# Reading an Antibody Interface on a Rhodanese-like Domain

An arginine near the target's C-terminus rests against two aromatic rings of our starting antibody Fv. The target is a rhodanese-like domain-containing protein from Methanocella sp. CWC-04.

Target: MYEQKLRSINTNQLRDRLNRKDKPHLLIDVREVEAFDKGHIPGAISLFDPEIMSLAKDMDKNMDIIVYATGTPTHTKMCDDAARRFMDMKFKNVWSFEEGLEGWINAGNRVDRSERRMT

Starting binder: VH: DVQLVESGGGLVQPGGSRKLSCAASGFLFFISDMHWVRQAPEKGLEWVAYIRYPRGKKYYADTVKGRFTISRDNPKNTLFLQMTSLRSEDTAMYYCARFMSFYSSYLNDDAVWGAGTTVTVSS VL: DIQLTQSPASLAVSLGQRVTISCRASESLDFDDLTYLQWYQQKPGQPPKLLIYAADILASGVPARFSGSGSGTDFSLNIHPVEEDDIAMYFCQQSVDVQTTFGGGTKLEIK

Backbone model:
């Protein structure tokens, strides 16, 4: 199979996409679990481990897949590599949100947390 | 068709052990946080344990800490509750549940409860 | 952990009347502009059924005669008009804490 070009999505496009209810999507945070717990894009799913990502192989391939990481230059490769794993699983629509969590926050958007109450 | 089915309940003597299972279908189990909640006869609901997806942190009510272990088998879409050192006050209907997500990236994020399985601790 | 106190513990009303059930939390359930308080209905021999989430949002398929209100530590479930199908236990749940807790429950009967 020939490698497909990796598609990207910016913060405004992502915000618009997340407000749509007419197509299913999976927004995937590929940072480590501890970072996800402290803050993530609302509705995001924590999937950093490639073996756990492979459990998606039996999903509907028409599901829109959007992956993101921190948004720093050093993490852009991690984000792109994760997106390519979903493409290798034959998902038809995969995007990389390279601006990441930093871009999301810098645009003034809200984040969610796994553990809201701090002791 | 979203469904949770508990099994493994029954009669057990004080100090005994039992492992409950919960089979999930119709949703993406491996990305779902899962809970056990129990209800003693004619009583209210008591949260028992919580496990984050995929193999994340586990949390327990103080009443069961050290005696119960929650676990999951993601490839098999199965949640477990290993119970040990059982006491009469553990007698209850045990439910597995997925709670409502306020933010969802896929279509079915409603709360889901199984029908429950009864554990009776009696001599 | 966060304590939830429901009142009343039980009540009996006539068909068509209004019912208000109170839930009070020992700590605020608000976090980041959301309120992490749910209401459930449980009929005998059945698992709980979600009625309200985020304090005031109806779950899918729930009749509009159910409504929720409140923020911070004081919450209410309202049923108007009460129908025979509403005979059940009702309880609140907080999910602001990882250690979620439930109220003690309110039994609703029809006279």
């Amino acid at each position: 199979m020939y490698e497909q070009k990796l598609r990207s999505i910016n913060t405004n496009q992502l915000r618009d996409r997340l407000n749509r209810k007419d197509k299913p999507h999976l927004l995937i945070d590929v940072r480590e679990v501890e970072a996800f717990d402290k803050g993530h894009i609302p509705g995001a799913i924590s999937l950093f481990d490639p073996e756990i990502m492979s459990l998606a192989k039996d999903m509907d391939k028409n599901m829109d897949i959007i992956v993101y990481a921190t948004g720093t230059p050093t993490h852009t490769k991690m984000c792109d590599d994760a997106a390519r794993r979903f493409m290798d699983m034959k998902f038809k629509n995969v995007w990389s949100f390279e601006e990441g969590l930093e871009g999301w926050i810098n645009a003034g958007n809200r984040v969610d947390r796994s553990e809201r109450r701090m002791t | 068709d979203v469904q949770l089915v508990e099994s493994g309940g029954g009669l057990v003597q004080p100090g005994g052990s039992r492992k409950l299972s919960c089979a999930a279908s119709g949703f993406l189990f491996f990305i779902s946080d899962m809970h056990w909640v129990r209800q003693a006869p004619e009583k209210g609901l008591e949260w028992v344990a919580y496990i984050r997806y995929p193999r994340g942190k586990k949390y327990y009510a103080d009443t069961v800490k050290g005696r119960f272990t929650i676990s999951r088998d993601n490839p098999k879409n199965t949640l477990f509750l290993q119970m040990t050192s059982l006491r009469s006050e553990d007698t209850a209907m045990y439910y597995c549940a997925r709670f409502m997500s306020f933010y969802s990236s896929y279509l079915n994020d409603d709360a889901v409860w199984g029908a429950g399985t009864t554990v009776t601790v009696s001599s | 952990d966060i304590q939830l106190t429901q009142s009343p513990a039980s009540l009996a009303v006539s068909l068509g009347q209004r019912v208000t059930i109170s839930c009070r939390a020992s700590e605020s359930l608000d976090f980041d502009d959301l309120t992490y308080l749910q209401w459930y209905q449980q009929k005998p021999g059945q698992p709980p059924k979600l009625l309200i989430y985020a304090a005031d949002i109806l779950a899918s398929g729930v009749p509009a005669r159910f409504s929720g209100s409140g923020s911070g530590t004081d919450f209410s479930l309202n049923i108007h008009p009460v129908e025979e199908d509403d005979i059940a236990m009702y309880f609140c749940q907080q999910s602001v804490d990882v250690q979620t807790t439930f109220g003690g429950g309110t039994k609703l009967e029809i006279k």

All structures and effects on binding here are computed, not measured. Numbering runs sequentially along each chain. Binder residues carry VH or VL, and unprefixed residues belong to the target. Each variant builds on the best design so far.

## The VH loops and their VL neighbours

Do VH R52T, VH Y106F and VL V96I loosen the hold on the target? Yes, the predicted hold is much weaker. VH R52 loses its salt bridge to D37, which short, neutral threonine cannot replace. VH F106 gains packing on L26, apparently too little compensation.

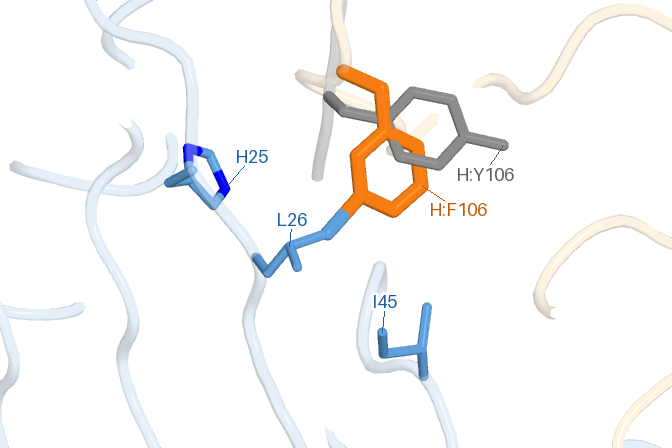
VH Y106F near H25, L26 and I45, with the old side chain gray, the new one orange and target residues blue. These views use one predicted model apiece and draw its polar contacts as dashes; the text goes by what most predictions agree on, which may be fewer bonds.

Are VH F30L, VH Y106F and VH L107Y an upgrade? No, they are a steep predicted downgrade. VH F30 normally covers L47, L55, A56 and M59. Leucine may fill this hydrophobic patch less well, but the variant's placement is too uncertain to tell.

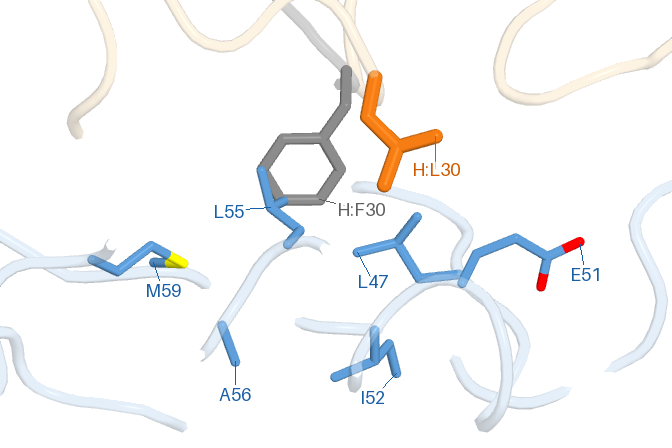
VH F30L beside L47, L55, A56 and M59.

Are VH L28Q, VH P54L and VH Y59F bad news for binding? Yes, very bad news in the prediction. The swaps alter VH L28, which touches M59, and VH P54, which touches I52. No reliable arrangement emerges, so lost hydrophobic contact or loop rigidity is only a guess.

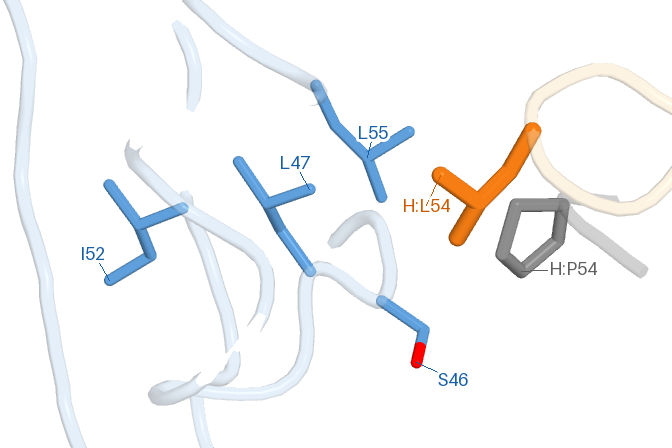
VH P54L near S46, L47, I52 and L55.

What about VH L28I, VH Y53K and VL Y36N: good idea or bad? Bad, as predicted binding drops sharply. VH Y53 ordinarily lies against I45 and hydrogen-bonds to the S46 backbone, while VL Y36 supports R116. Losing both rings plausibly hurts, though the new contacts are unresolved.

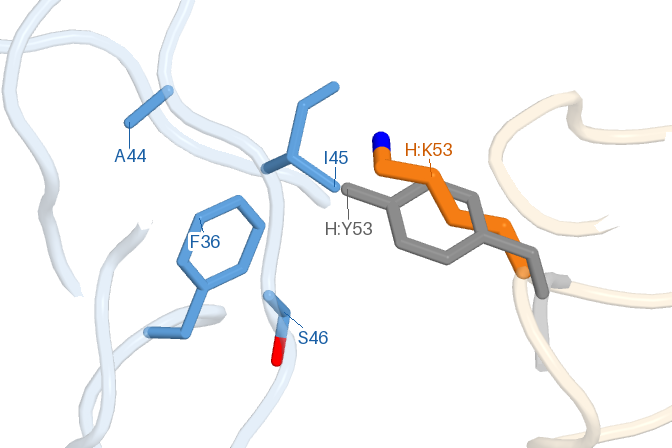
VH Y53K, overlaid on the earlier pose, near F36, I45 and S46.

If you try VH Y106N with VL D32N, what do you anticipate? The prediction is an improvement, and both swaps carry forward. VL N32 trades aspartate's salt bridge with R113 for packing on D112 and backbone-mediated hydrogen bonds with R110 and R113. A neutral amide may sit more comfortably beside acidic D112. VH Y106 only grazes H25 and L26, so its replacement, which brushes K21, sacrifices little.

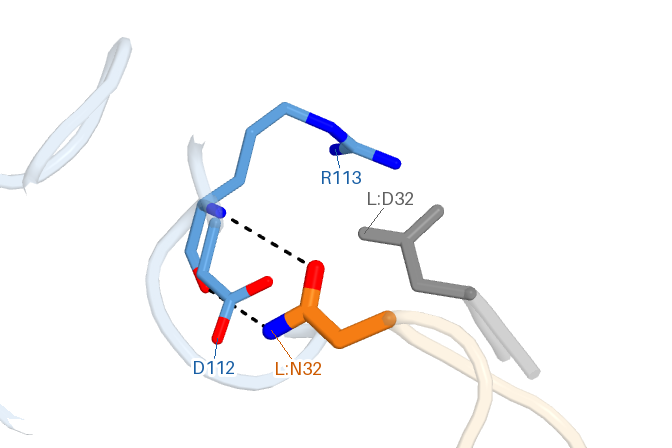
VL D32N beside D112 and R113, with the old binder overlaid on the new pose.

## Around the hydrophobic patch

Is binding preserved, improved or reduced after VH F30R, VH Y103Q and VH N108D? Predicted binding is greatly reduced. VH R30 reaches S54 and forms a salt bridge with D58, but gives up L47, I52 and A56. VH Q103 leaves P42 and G43, and the binder shifts. The new polar contacts seem a poor exchange for aromatic packing.

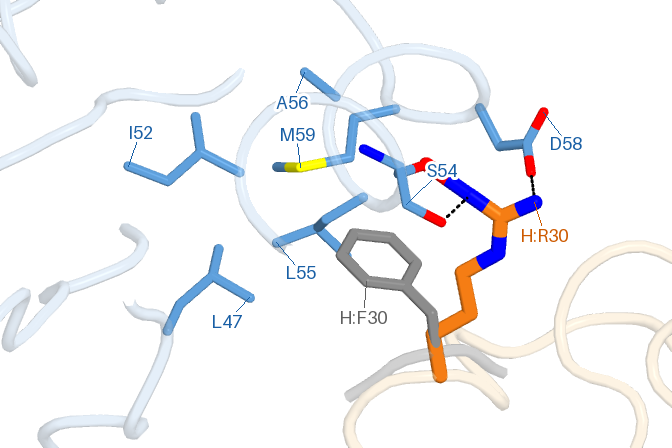
VH F30R among L47, I52, S54, L55 and D58.

Do VH Y53L, VH P54H and VL N32D weaken the grip? Yes, the modelled grip is far weaker. These swaps replace the partners of I45, S46 and I52 and restore a negative charge where asparagine meets D112. Without a trustworthy structure, we cannot assign blame.

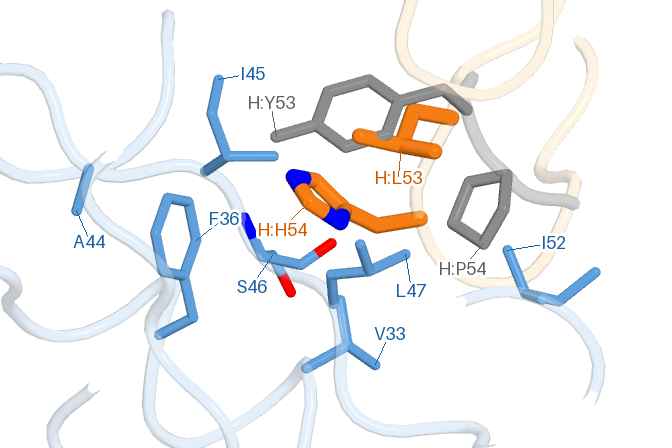
VH P54H and VH Y53L, overlaid on the earlier pose, near I45, S46 and I52.

Are VH F30S, VH P54A and VH S105G a step up from the best design so far? No, they are a large predicted step down. VH S30 merely brushes L55, probably too small and polar to cover the patch. The binder moves, VH A54 meets V33, and VH G105 loses the packing on H25.

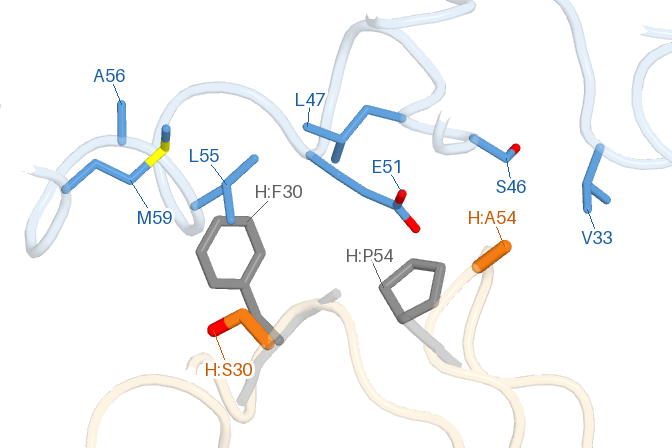
VH F30S and VH P54A near V33, L47, L55 and M59.

## CDR-L3 and the arginine-rich tail

Do VL F31V, VL S95G and VL V96A spell trouble? Yes, serious trouble for predicted binding. The VL F31 ring spans R113 through R116, whereas valine settles only against R117, and VL A96 gives up packing on R116. Smaller side chains may support the tail poorly, and the binder shifts.

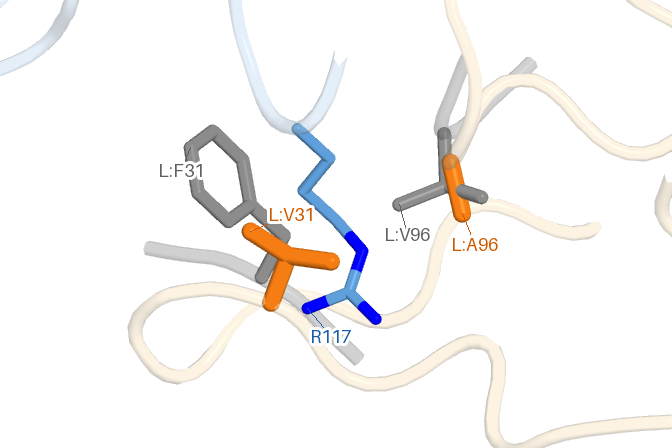
VL F31V and VL V96A near R117, with the old binder overlaid on the new pose.

Now VH F30R with VL V98A: good move or bad? Bad, with a steep fall in expected affinity. The hydrophobic patch loses its ring, and R117 loses a neighbouring valine. Charge probably suits that patch poorly, but no dependable structure confirms this.

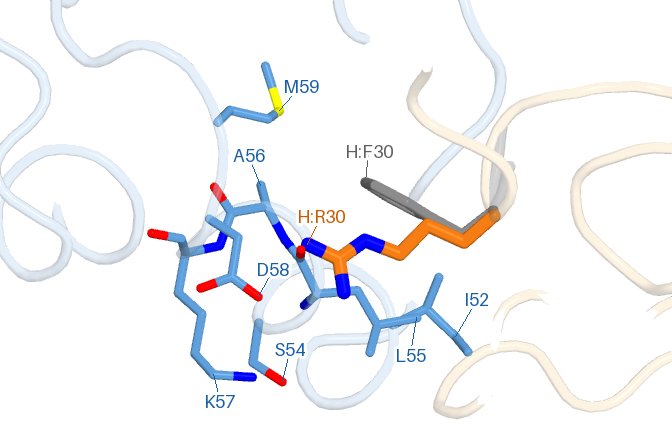
VH F30R, overlaid on the earlier pose, near I52, L55, A56 and D58.

What would you expect from VH S105G, VL V98Y and VL Q99P? A large decline is predicted. VL Y98 leans on R116 instead of R117, VH G105 scarcely reaches H25, and VH F30 loses L47 and A56. Glycine and proline may reshape their loops, though the contacts do not establish that.

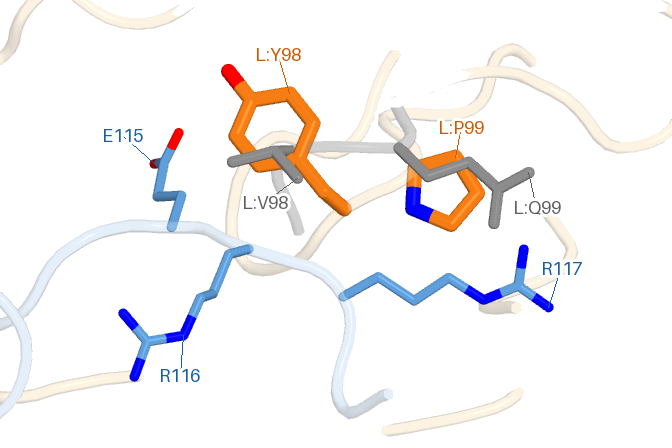
VL V98Y and VL Q99P near E115, R116 and R117, with the old binder overlaid on the new pose.

## Across both chains

Does binding hold, rise or fall with VH R55K, VH L107W and VL V98Q? It is predicted to rise, and all three swaps carry forward. VH W107 covers L26 and I45, where leucine touches L26 and M63, and its broad ring plausibly suits this nonpolar surface. VH K55 exchanges the D49 salt bridge for packing on F48, while VL Q98 meets E115 instead of R117. No single swap can claim the gain.

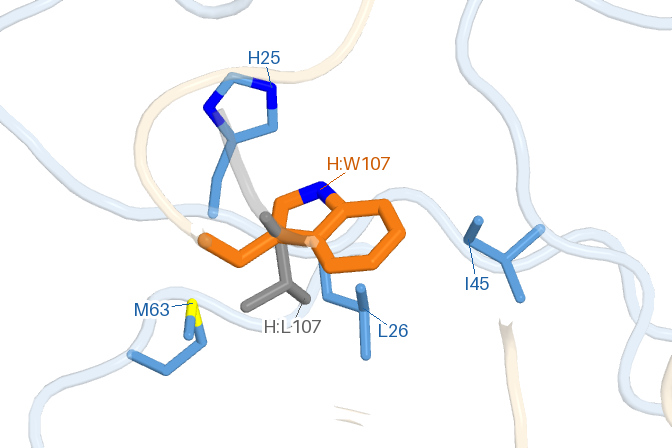
VH L107W beside H25, L26, I45 and M63.

Do VH K55R, VH S104R and VL D97S reduce the hold? Yes, the computed hold is reduced. VH R55 regains the salt bridge to D49, but VL S97 loses the one to R117, and VH R104 makes only glancing contact. The binder shifts, taking VH Y103 off P42 and G43.

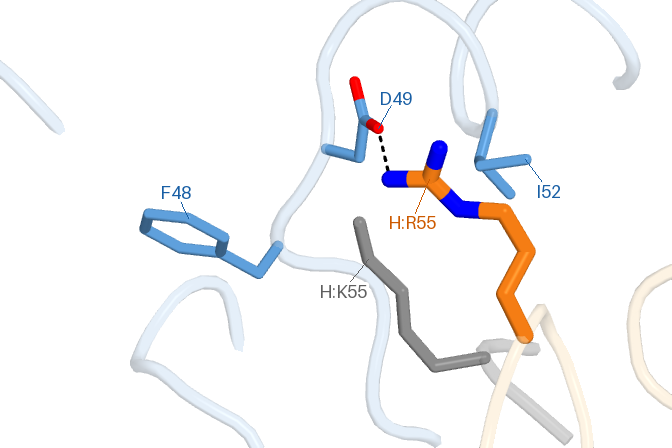
VH K55R near F48, D49 and I52.

Are VH I31M, VH S105A and VL Y36F an upgrade? No, they are a major predicted downgrade. VH M31 keeps L26 and I45 but loses L47, VH A105 leaves H25, and VL F36 leaves R116. Two hydroxyls disappear and the binder moves, suggesting a fit sensitive even to conservative swaps.

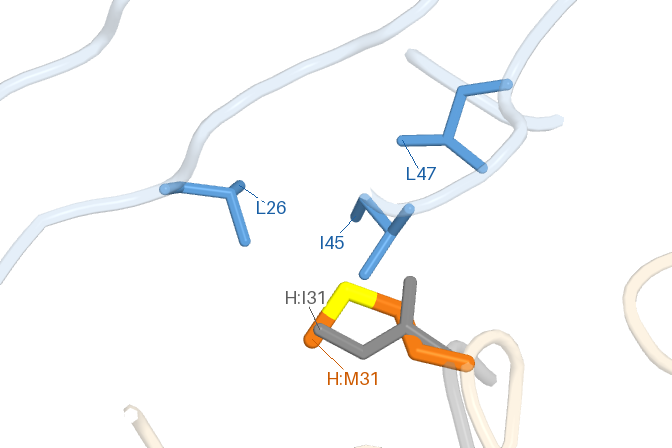
VH I31M beside L26, I45 and L47.

Is VH Y103Q with VL V96A bad news? Yes, predicted binding suffers greatly. VH Q103 only skims P42 and G43, and VL A96 only skims R116 and R117. Both predecessors sit firmly against those residues, so lost packing is the likely cost.

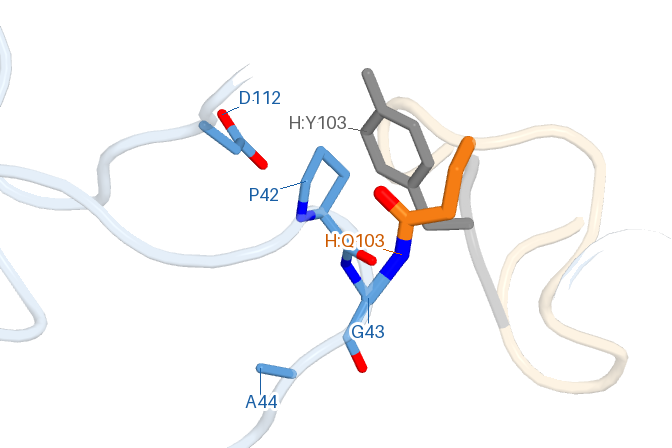
VH Y103Q near P42, G43, A44 and D112.

And VH K55R with VL D97S: good idea or bad? Bad, as expected affinity drops. Again the D49 salt bridge returns, the R117 bridge disappears and the binder shifts. The pair therefore hurts without VH S104R, although its two effects remain entangled.

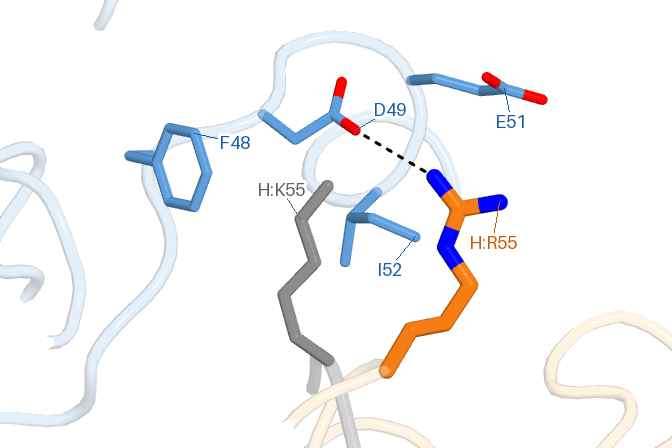
VH K55R beside F48, D49, E51 and I52.

## The whole interface

The best design overall carries VH R55K, VH Y106N, VH L107W, VL D32N and VL V98Q. It has a confidently modelled interface and is predicted to bind far better than the start.

Its sequence: VH: DVQLVESGGGLVQPGGSRKLSCAASGFLFFISDMHWVRQAPEKGLEWVAYIRYPKGKKYYADTVKGRFTISRDNPKNTLFLQMTSLRSEDTAMYYCARFMSFYSSNWNDDAVWGAGTTVTVSS VL: DIQLTQSPASLAVSLGQRVTISCRASESLDFNDLTYLQWYQQKPGQPPKLLIYAADILASGVPARFSGSGSGTDFSLNIHPVEEDDIAMYFCQQSVDQQTTFGGGTKLEIK

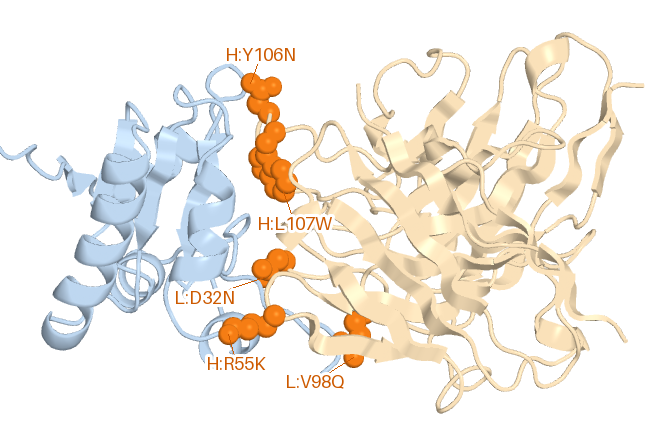
The final complex, with the target pale blue, the binder pale orange and side chains that differ from the start as orange spheres.

So what does this target want? Because the swaps come in groups, lessons about single positions are inferences. The predictions favor broad hydrophobic cover: VH F30 on L47, L55, A56 and M59, and VH I31 and VH W107 on L26 and I45. They also favor tyrosines, with VH Y53 at I45 and S46 and VH Y103 at P42 and G43, along with compact VH P54 against I52.

Along the tail, they favor the rings of VL F31 and VL Y36 and the branched VL V96 against R116, flanked by the neutral amides VL N32 and VL Q98. Charge appears useful where VH R52 meets D37 and VL D97 meets R117, yet both improvements give up a salt bridge elsewhere.

The predictions argue against shrinking or charging VH F30, stripping rings from well-packed positions, and accepting new polar contacts at the price of existing packing.